The target is an HTH arsR-type domain-containing protein from Cellulosimicrobium.

Target sequence: MLHALADPSRLAIVHLLTGAERRVVDLTRELGLAQSTVSAHLTTLRDVGVVAVRREGRSSWYRLVRPEVAHLLADAEHVALAP

Starting antibody Fv, with heavy and light chains each numbered sequentially: VH: QVQLQQSDAELVKPGASVKISCKASGYTFTDDNIHWAKQKPEQGLEWIGYIDPEDGDTKYNEKFKGKATLTADKSSSTAYMQLNSLTSEDSAVYFCKRGQTGHWGQGTTLTVSS VL: DIQMTQSPASLSVSVGETVTITCRASENIEGFLAWYQQKQGKSPQLLVYAADNLADGVPSRFSGSGSGTQYSLKINSLQSEDFGSYYCQHSLEDTSTFGGGTRLEIK

Co-folded model of the target and the binder:
Amino acid sequence: MLHALADPSRLAIVHLLTGAERRVVDLTRELGLAQSTVSAHLTTLRDVGVVAVRREGRSSWYRLVRPEVAHLLADAEHVALAP
Amino acid sequence: QVQLQQSDAELVKPGASVKISCKASGYTFTDDNIHWAKQKPEQGLEWIGYIDPEDGDTKYNEKFKGKATLTADKSSSTAYMQLNSLTSEDSAVYFCKRGQTGHWGQGTTLTVSS
Amino acid sequence: DIQMTQSPASLSVSVGETVTITCRASENIEGFLAWYQQKQGKSPQLLVYAADNLADGVPSRFSGSGSGTQYSLKINSLQSEDFGSYYCQHSLEDTSTFGGGTRLEIK
């Protein structure tokens, strides 16, 4: 889990999923990253049980599975994104 | 502001067909599926199916296969539901809705009367 | 198909009381559950999505919780405008199912 959260882009994804269910396309727009990059990050987060996915046609919707990760995100974001 | 504007109430005879419209505004129509639901008095909500307006792909509740046909017109940002071979059991309010957790249309009342 | 069993079917309560409505899914729905409020003669309105995320503009006296197959909607300090019908809905797969509904009445 901690290794999966040791990437600024993955931390940003977890932040965007705090309090929201989002599609991959929504995350790519918000982050300005390639869809393949966002999908790879989401796979990493799902594999360690941080996010869950549901499918609706062509869309995949992600949500944060562990609310306590919001607390970890706040601390890690402060450390990881501070100048 | 997201809005889903549905067509007016319908009064029809048994055996007829009806087409209910759902015009979307305030977002890019092809970004989300349009879902449809039925509500009879005292029976709650039933999910009918959805359409992906980008390519016209559909998914239906088994109970509504053959009864309902979902279509969408990208140029008018409008989704449609056609109901065939109407009976009194089809009398209900029908709603369209953006995505699974999105905005709802105002509902269209269908009355099938002998 | 995933069945949603919602309880109670109806409830009579006083303003100021705390209410809990439950939904049980026949399979694990991984928190992909929404709650709707529907007032008489109106379309449903989203209260909670993804089990515990409060929709914009919804009063903080509403809260959602649960995981796996069991989910709850809680209304603290019930207000007169809170009576009406409440529905849960799962959204895990391409198909969807609503709970049977709960009618919340004053008195």

All structures and effects on binding here are computed from how a model judges the interface, and none is measured.

## Mutant 1

What happens when light F32E and L92Q enter the starting design? Computed binding goes down. Light Phe32, in CDR-L1, rests against target Glu21, Ala52, Val53, Arg54 and Arg63, while light Leu92 only grazes the target. The mutant cannot be placed reliably, but glutamate is probably a poor substitute for a ring that covers so much surface.

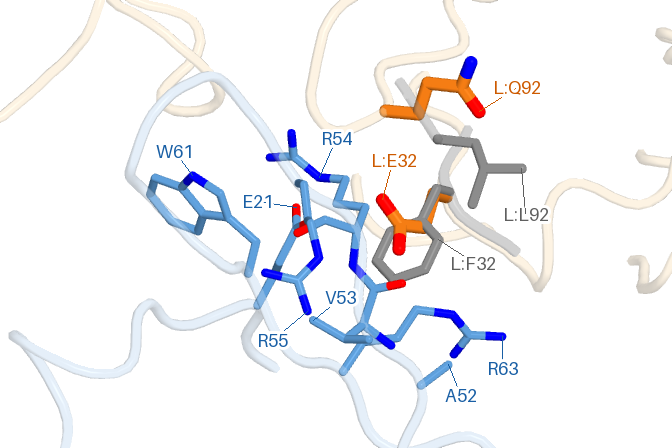
Light F32E and L92Q are laid onto the earlier pose near target Glu21, Val53, Arg54 and Arg63, with old side chains gray, new ones orange and target residues blue. Only one of the repeated predictions is pictured each time, with dashes for its possible hydrogen bonds; only those that persist from model to model count as bonds in the text.

## Mutant 2

How do heavy D32S, I34Y and D55N fare together with light E93T? They are predicted to diminish binding. Heavy Ile34 has no lasting contact, and the other three only brush the target. With no dependable pose for the mutant, the contacts leave the loss unexplained.

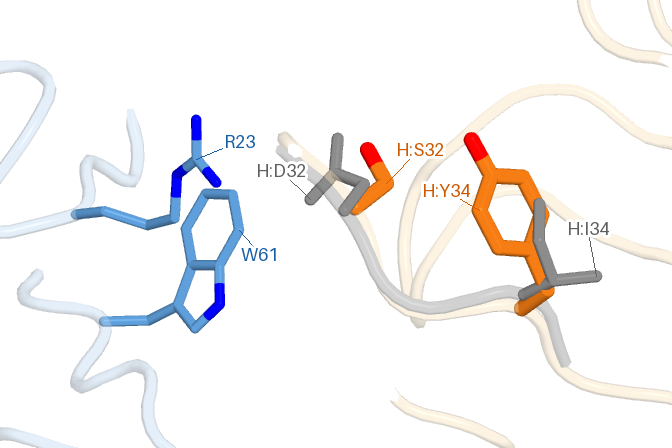
Heavy D32S and I34Y are laid onto the earlier pose, with target Arg23 and Trp61.

## Mutant 3

What do heavy D31E and light N53F do? Computed binding stays about level. Heavy residue 31 hydrogen-bonds to target Arg23 through its backbone, which a longer side chain can still do. In CDR-L2, light Phe53 lies against target Gly19 as the asparagine did, though it cannot keep the hydrogen bond to that residue's backbone.

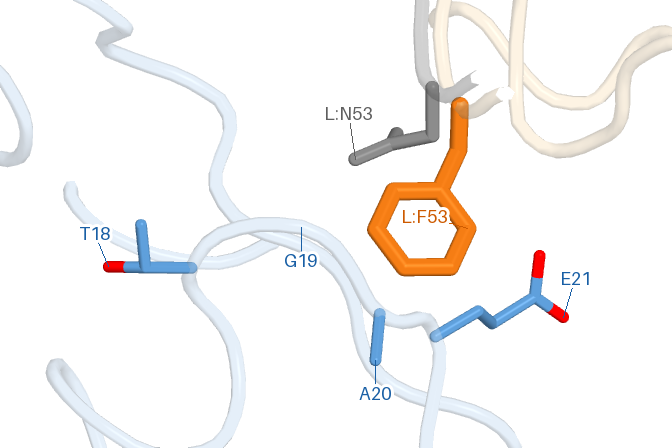
Light N53F is shown beside target Thr18, Gly19, Ala20 and Glu21.

## Mutant 4

Where do heavy H35N and light S91E leave the design? It becomes a poorer predicted binder. Heavy His35 hydrogen-bonds to target Glu56, and light Ser91, in CDR-L3, sits against target Arg54. The shorter asparagine may fail to reach, or the glutamate may crowd its site, but the new pose is too uncertain to tell.

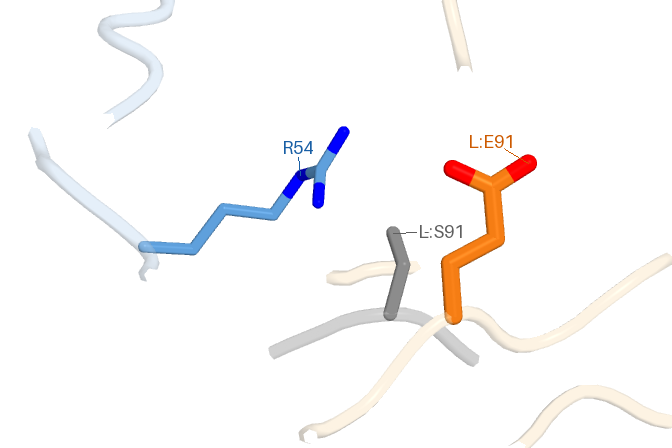
Light S91E is shown with target Arg54.

## Mutant 5

What comes of heavy D32S and N33F with light E30N and L92Y? The mutant underperforms in silico and has no reliable pose. Heavy Asp32 and light Leu92 hardly meet the target, and light Glu30 bonds to target Arg63 through its backbone. Heavy Asn33, in CDR-H1, hydrogen-bonds to target Glu56, so a bulky ring with no hydrogen-bond donor is one plausible culprit.

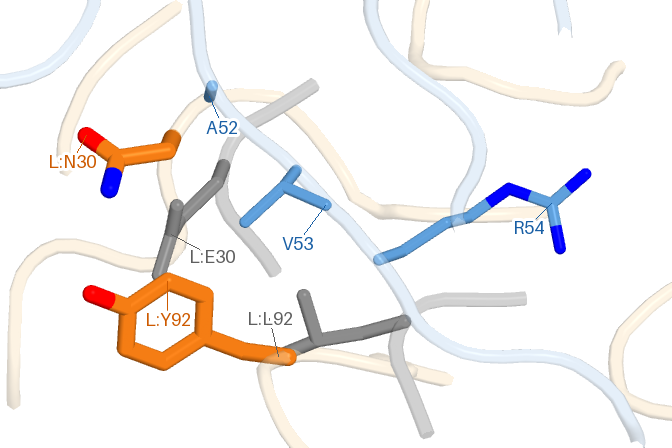
Light E30N and L92Y are shown with target Ala52, Val53 and Arg54.

## Mutant 6

What is the effect of heavy D55E with light S91N? Computed binding goes up, and this becomes the best design so far. Heavy residue 55 still only skims target Arg58, and light Asn91 leans on target Arg54 as the serine did. Heavy Gln100 even loses its hydrogen bond to target Glu56, so the contacts do not account for the gain.

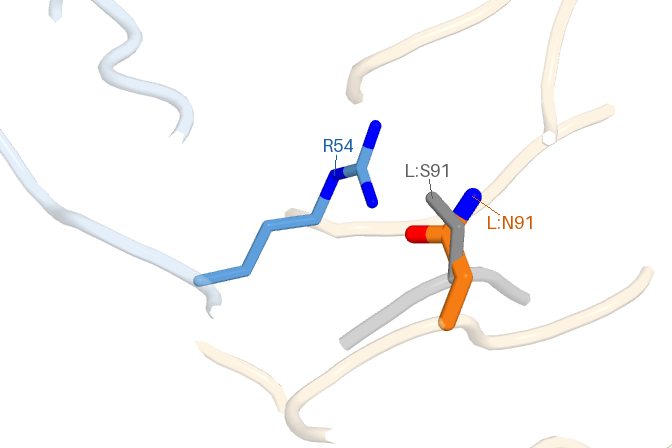
Light S91N is shown next to target Arg54.

## Mutant 7

With those two mutations in place, how do heavy Q100P and light F32W perform? The result is a far poorer predicted binder, with no trustworthy pose. Heavy Gln100, in CDR-H3, lies against target Arg54 and Glu56, and light Phe32 also touches target Arg54. Proline could distort its loop and tryptophan needs more room, so this mutant alone cannot assign blame.

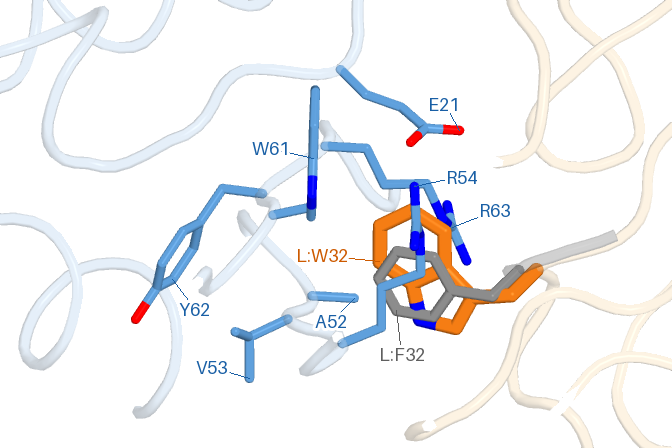
Light F32W is shown with target Glu21, Ala52, Val53, Arg54 and Arg63.

## Mutant 8

What follows from heavy E55D with light F32W, Y49H and D52Q? This mutant outperforms the best design so far in silico and takes its place, returning heavy 55 to aspartate.

Light Trp32 keeps the phenylalanine's contacts, extends to target Trp61 and Tyr62, and hydrogen-bonds to the backbone of target Val53, which its ring NH makes possible. Light His49, in the framework, adds a hydrogen bond to target Glu21, where the tyrosine simply rested. Light Gln52 reaches target Pro67, while heavy 55 still grazes target Arg58. Elsewhere, light Asn53 switches its hydrogen bond from target Ala20 to Glu21, and the backbone of light Asn91 bonds to target Arg54.

No single mutation can claim the gain, but tryptophan can fit here, which points to the proline as the likelier problem in mutant 7.

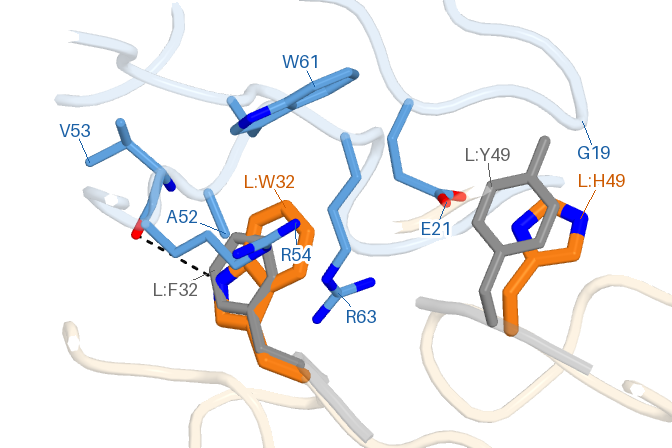
Light F32W and Y49H are shown with target Glu21, Val53, Arg54, Trp61 and Arg63.

## Mutant 9

How does the design respond to light A50L and D94L? Computed binding goes down sharply. Light Ala50, in CDR-L2, touches target Glu21, and leucine spreads onto target Ala20 and Arg63 as well, but light His49 loses its hold on Glu21. In CDR-L3, light Leu94 gives up the aspartate's hydrogen bond to the backbone of target Gly57. The added nonpolar contact apparently does not repay the lost polar bonds.

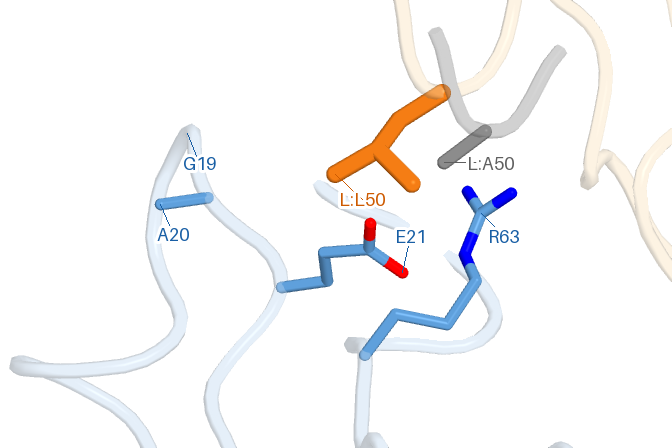
Light A50L is shown among target Gly19, Ala20, Glu21 and Arg63.

## Mutant 10

What about heavy N33H with light A50D, N91Q and E93Y? Together they are predicted to diminish binding greatly, and the pose is unresolved. Heavy Asn33 bonds to target Glu56, light Asn91 engages target Arg54, and light Glu93 is peripheral. Larger residues may crowd these sites, and light Asp50 would put a negative charge beside target Glu21.

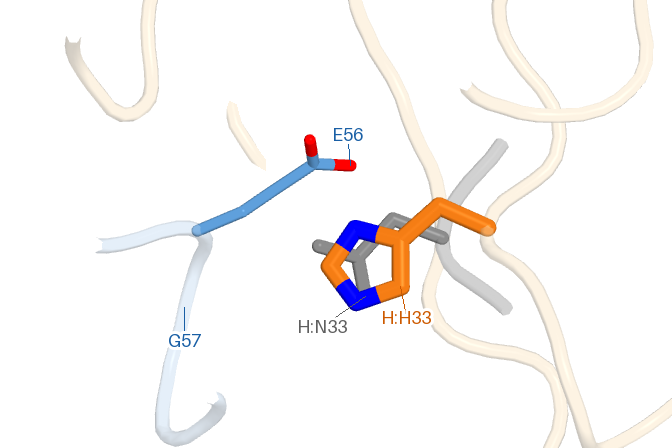
Heavy N33H is shown with target Glu56 and Gly57.

## Mutant 11

How do light G31A and N53D compare with the best design so far? They underperform in silico. Light residue 31 only brushes target Arg63 in either form. Light Asn53 touches target Gly19 and hydrogen-bonds to Glu21, whereas aspartate does neither, and light His49 and Ala50 also part from target Glu21. Replacing a hydrogen-bond donor with a like charge probably repels this glutamate.

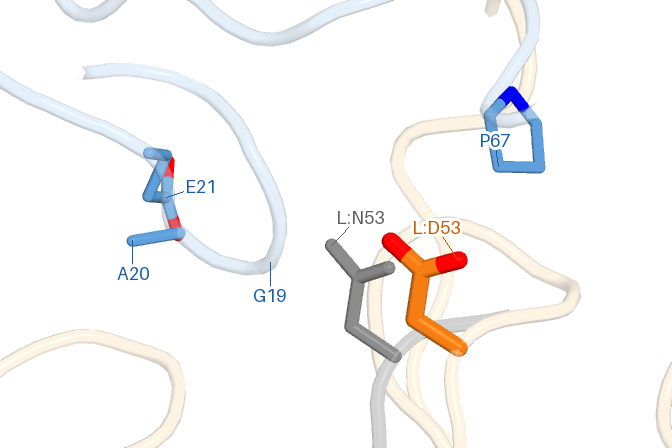
Light N53D is shown with target Gly19, Ala20, Glu21 and Pro67.

## Mutant 12

What if heavy I34Y is paired with light W32F? The pair makes a poorer predicted binder. Heavy 34 has no stable target contact either way. Light Phe32 loses the hydrogen bond to target Val53 and the reach to target Glu21, Trp61 and Tyr62, while light His49 and Asn53 lose their bonds to target Glu21. This argues for tryptophan, although heavy I34Y, also present in mutant 2, may contribute indirectly.

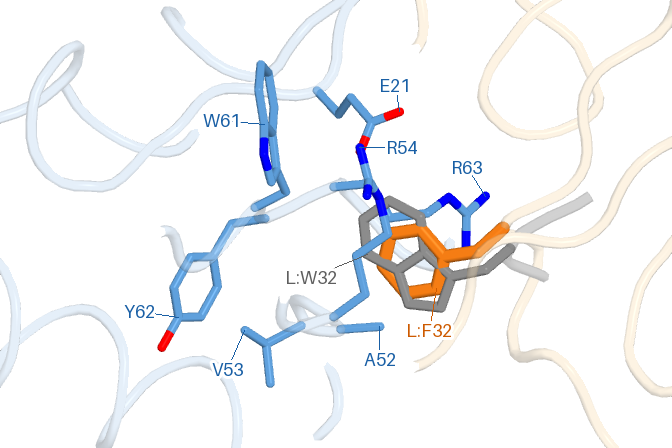
Light W32F is shown with target Glu21, Val53, Arg54, Trp61 and Tyr62.

## Mutant 13

What results from heavy Y50F and light A50G? Computed binding goes down. In CDR-H2, heavy Phe50 lies against target Glu56 and Gly57 but lacks the hydroxyl that bonded to the Gly57 backbone. Light Gly50 loses the alanine's contact with target Glu21, light His49 loses its bond there, and light Trp32 withdraws from target Trp61 and Tyr62. A new salt bridge between heavy Asp31 and target Arg23 does not appear to compensate.

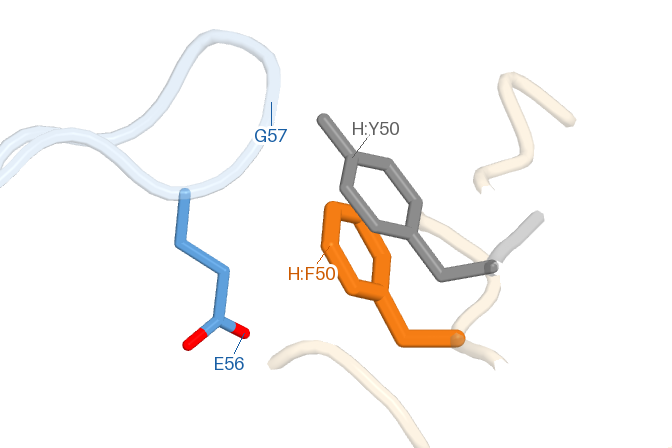
Heavy Y50F is shown beside target Glu56 and Gly57.

## Mutant 14

How does heavy Y50L do alongside light T95P? The combination is predicted to boost binding and becomes the best design so far. Heavy Leu50 also gives up the tyrosine's hydrogen bond while touching target Glu56 and Gly57, so that bond seems dispensable.

Around it, heavy His35 settles against target Glu56. Target Arg58 leaves heavy Asp52 and Glu54, forming a salt bridge with heavy Asp55 and resting on heavy Asp57. Light Pro95 has no lasting target contact but may stiffen CDR-L3, so either mutation could be responsible.

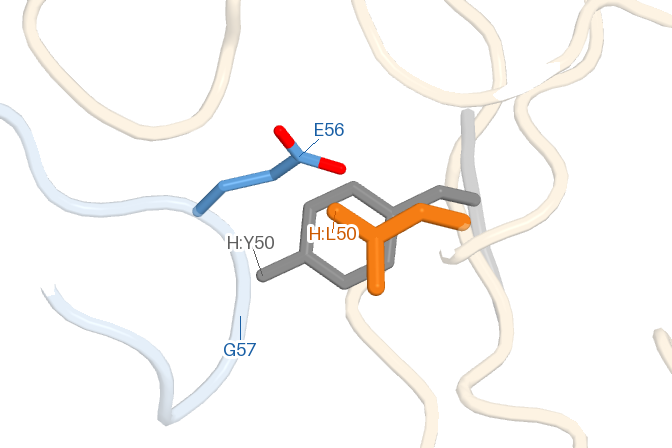
Heavy Y50L is shown beside target Glu56 and Gly57.

## Mutant 15

What do heavy D31K and light N91L bring? Predicted binding is essentially unchanged. Heavy Lys31 gains a backbone hydrogen bond to target Arg23, and heavy Asp52 regains its salt bridge with target Arg58. Light 91 now only skims target Arg54 and Arg55 as either asparagine or leucine, which may explain the tolerance.

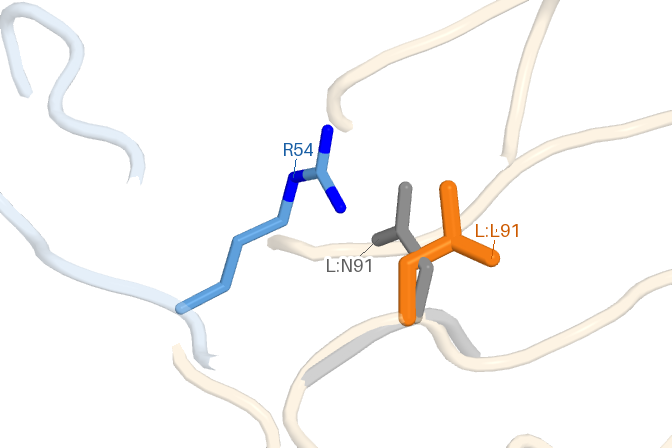
Light N91L is shown next to target Arg54.

## Mutant 16

Where do heavy D31N and N33V lead? The mutant performs about the same in silico, and the best design so far stays. Heavy Asn31 makes the backbone bond to target Arg23. Heavy Val33 trades the asparagine's hydrogen bonds to target Glu56 for simple packing. Since phenylalanine and histidine here both appeared in poorer mutants, compact size may matter more than polarity.

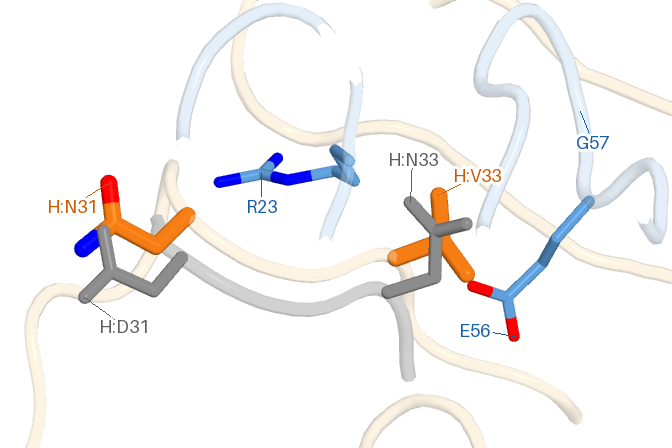
Heavy N33V and D31N are shown with target Arg23, Glu56 and Gly57.

## Mutant 17

What happens with heavy L50K and D55F? Computed binding goes down steeply. Heavy Lys50 forms a salt bridge with target Glu56, while heavy Phe55 replaces a salt bridge to target Arg58 with packing. The pose shifts, and the heavy chain loses packing between His35 and target Glu56, Asp57 and target Arg58, and Lys59 and target Gly57. One new charge pair seems unable to offset the disturbed fit.

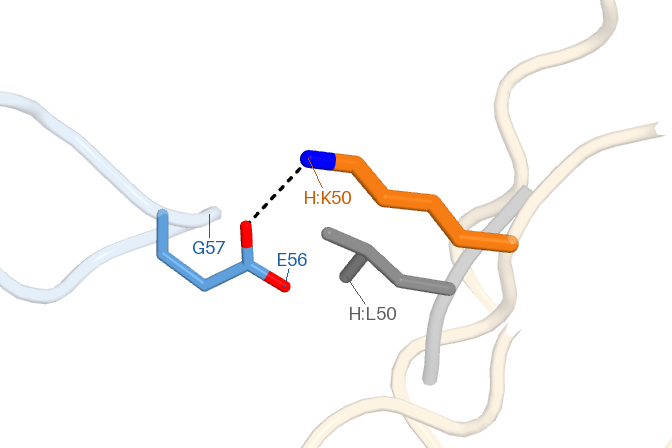
Heavy L50K is shown with target Glu56 and Gly57.

## The best design

Mutant 14 is the best overall and a far better predicted binder than the start, with a confidently modelled interface. It carries heavy Y50L and light F32W, Y49H, D52Q, S91N and T95P.

Final sequence: VH: QVQLQQSDAELVKPGASVKISCKASGYTFTDDNIHWAKQKPEQGLEWIGLIDPEDGDTKYNEKFKGKATLTADKSSSTAYMQLNSLTSEDSAVYFCKRGQTGHWGQGTTLTVSS VL: DIQMTQSPASLSVSVGETVTITCRASENIEGWLAWYQQKQGKSPQLLVHAAQNLADGVPSRFSGSGSGTQYSLKINSLQSEDFGSYYCQHNLEDPSTFGGGTRLEIK

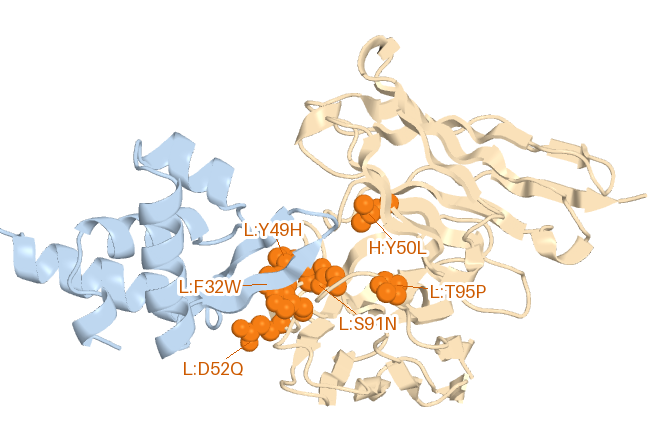
The final complex shows the target in pale blue, the antibody in pale orange and the side chains that differ from the start as orange spheres.

## What this target wants

The predictions favor a large aromatic residue at light 32, preferably tryptophan, covering the target strand from Ala52 to Arg54 along with Glu21 and Arg63, and bonding to the Val53 backbone. Nearby, they favor alanine at light 50 and neutral hydrogen-bond donors at light 49 and 53, although the donors' bonds to target Glu21 do not persist in the final model.

Around target Glu56 and Gly57, the favored arrangement is histidine at heavy 35, a compact asparagine or valine at heavy 33, leucine at heavy 50 and aspartate at light 94. Acidic residues at heavy 55 and 57 pair with target Arg58, and heavy Gln100 rests on target Arg54. Light 30 and 92 contribute through their backbones, and heavy 31 accepts varied side chains.

The predictions disfavor acids facing target Glu21, rings at heavy 33, proline at heavy 100, lysine at heavy 50, and nonpolar replacements for the aspartates at heavy 55 and light 94. Because every mutant combines mutations, each of these preferences remains an inference.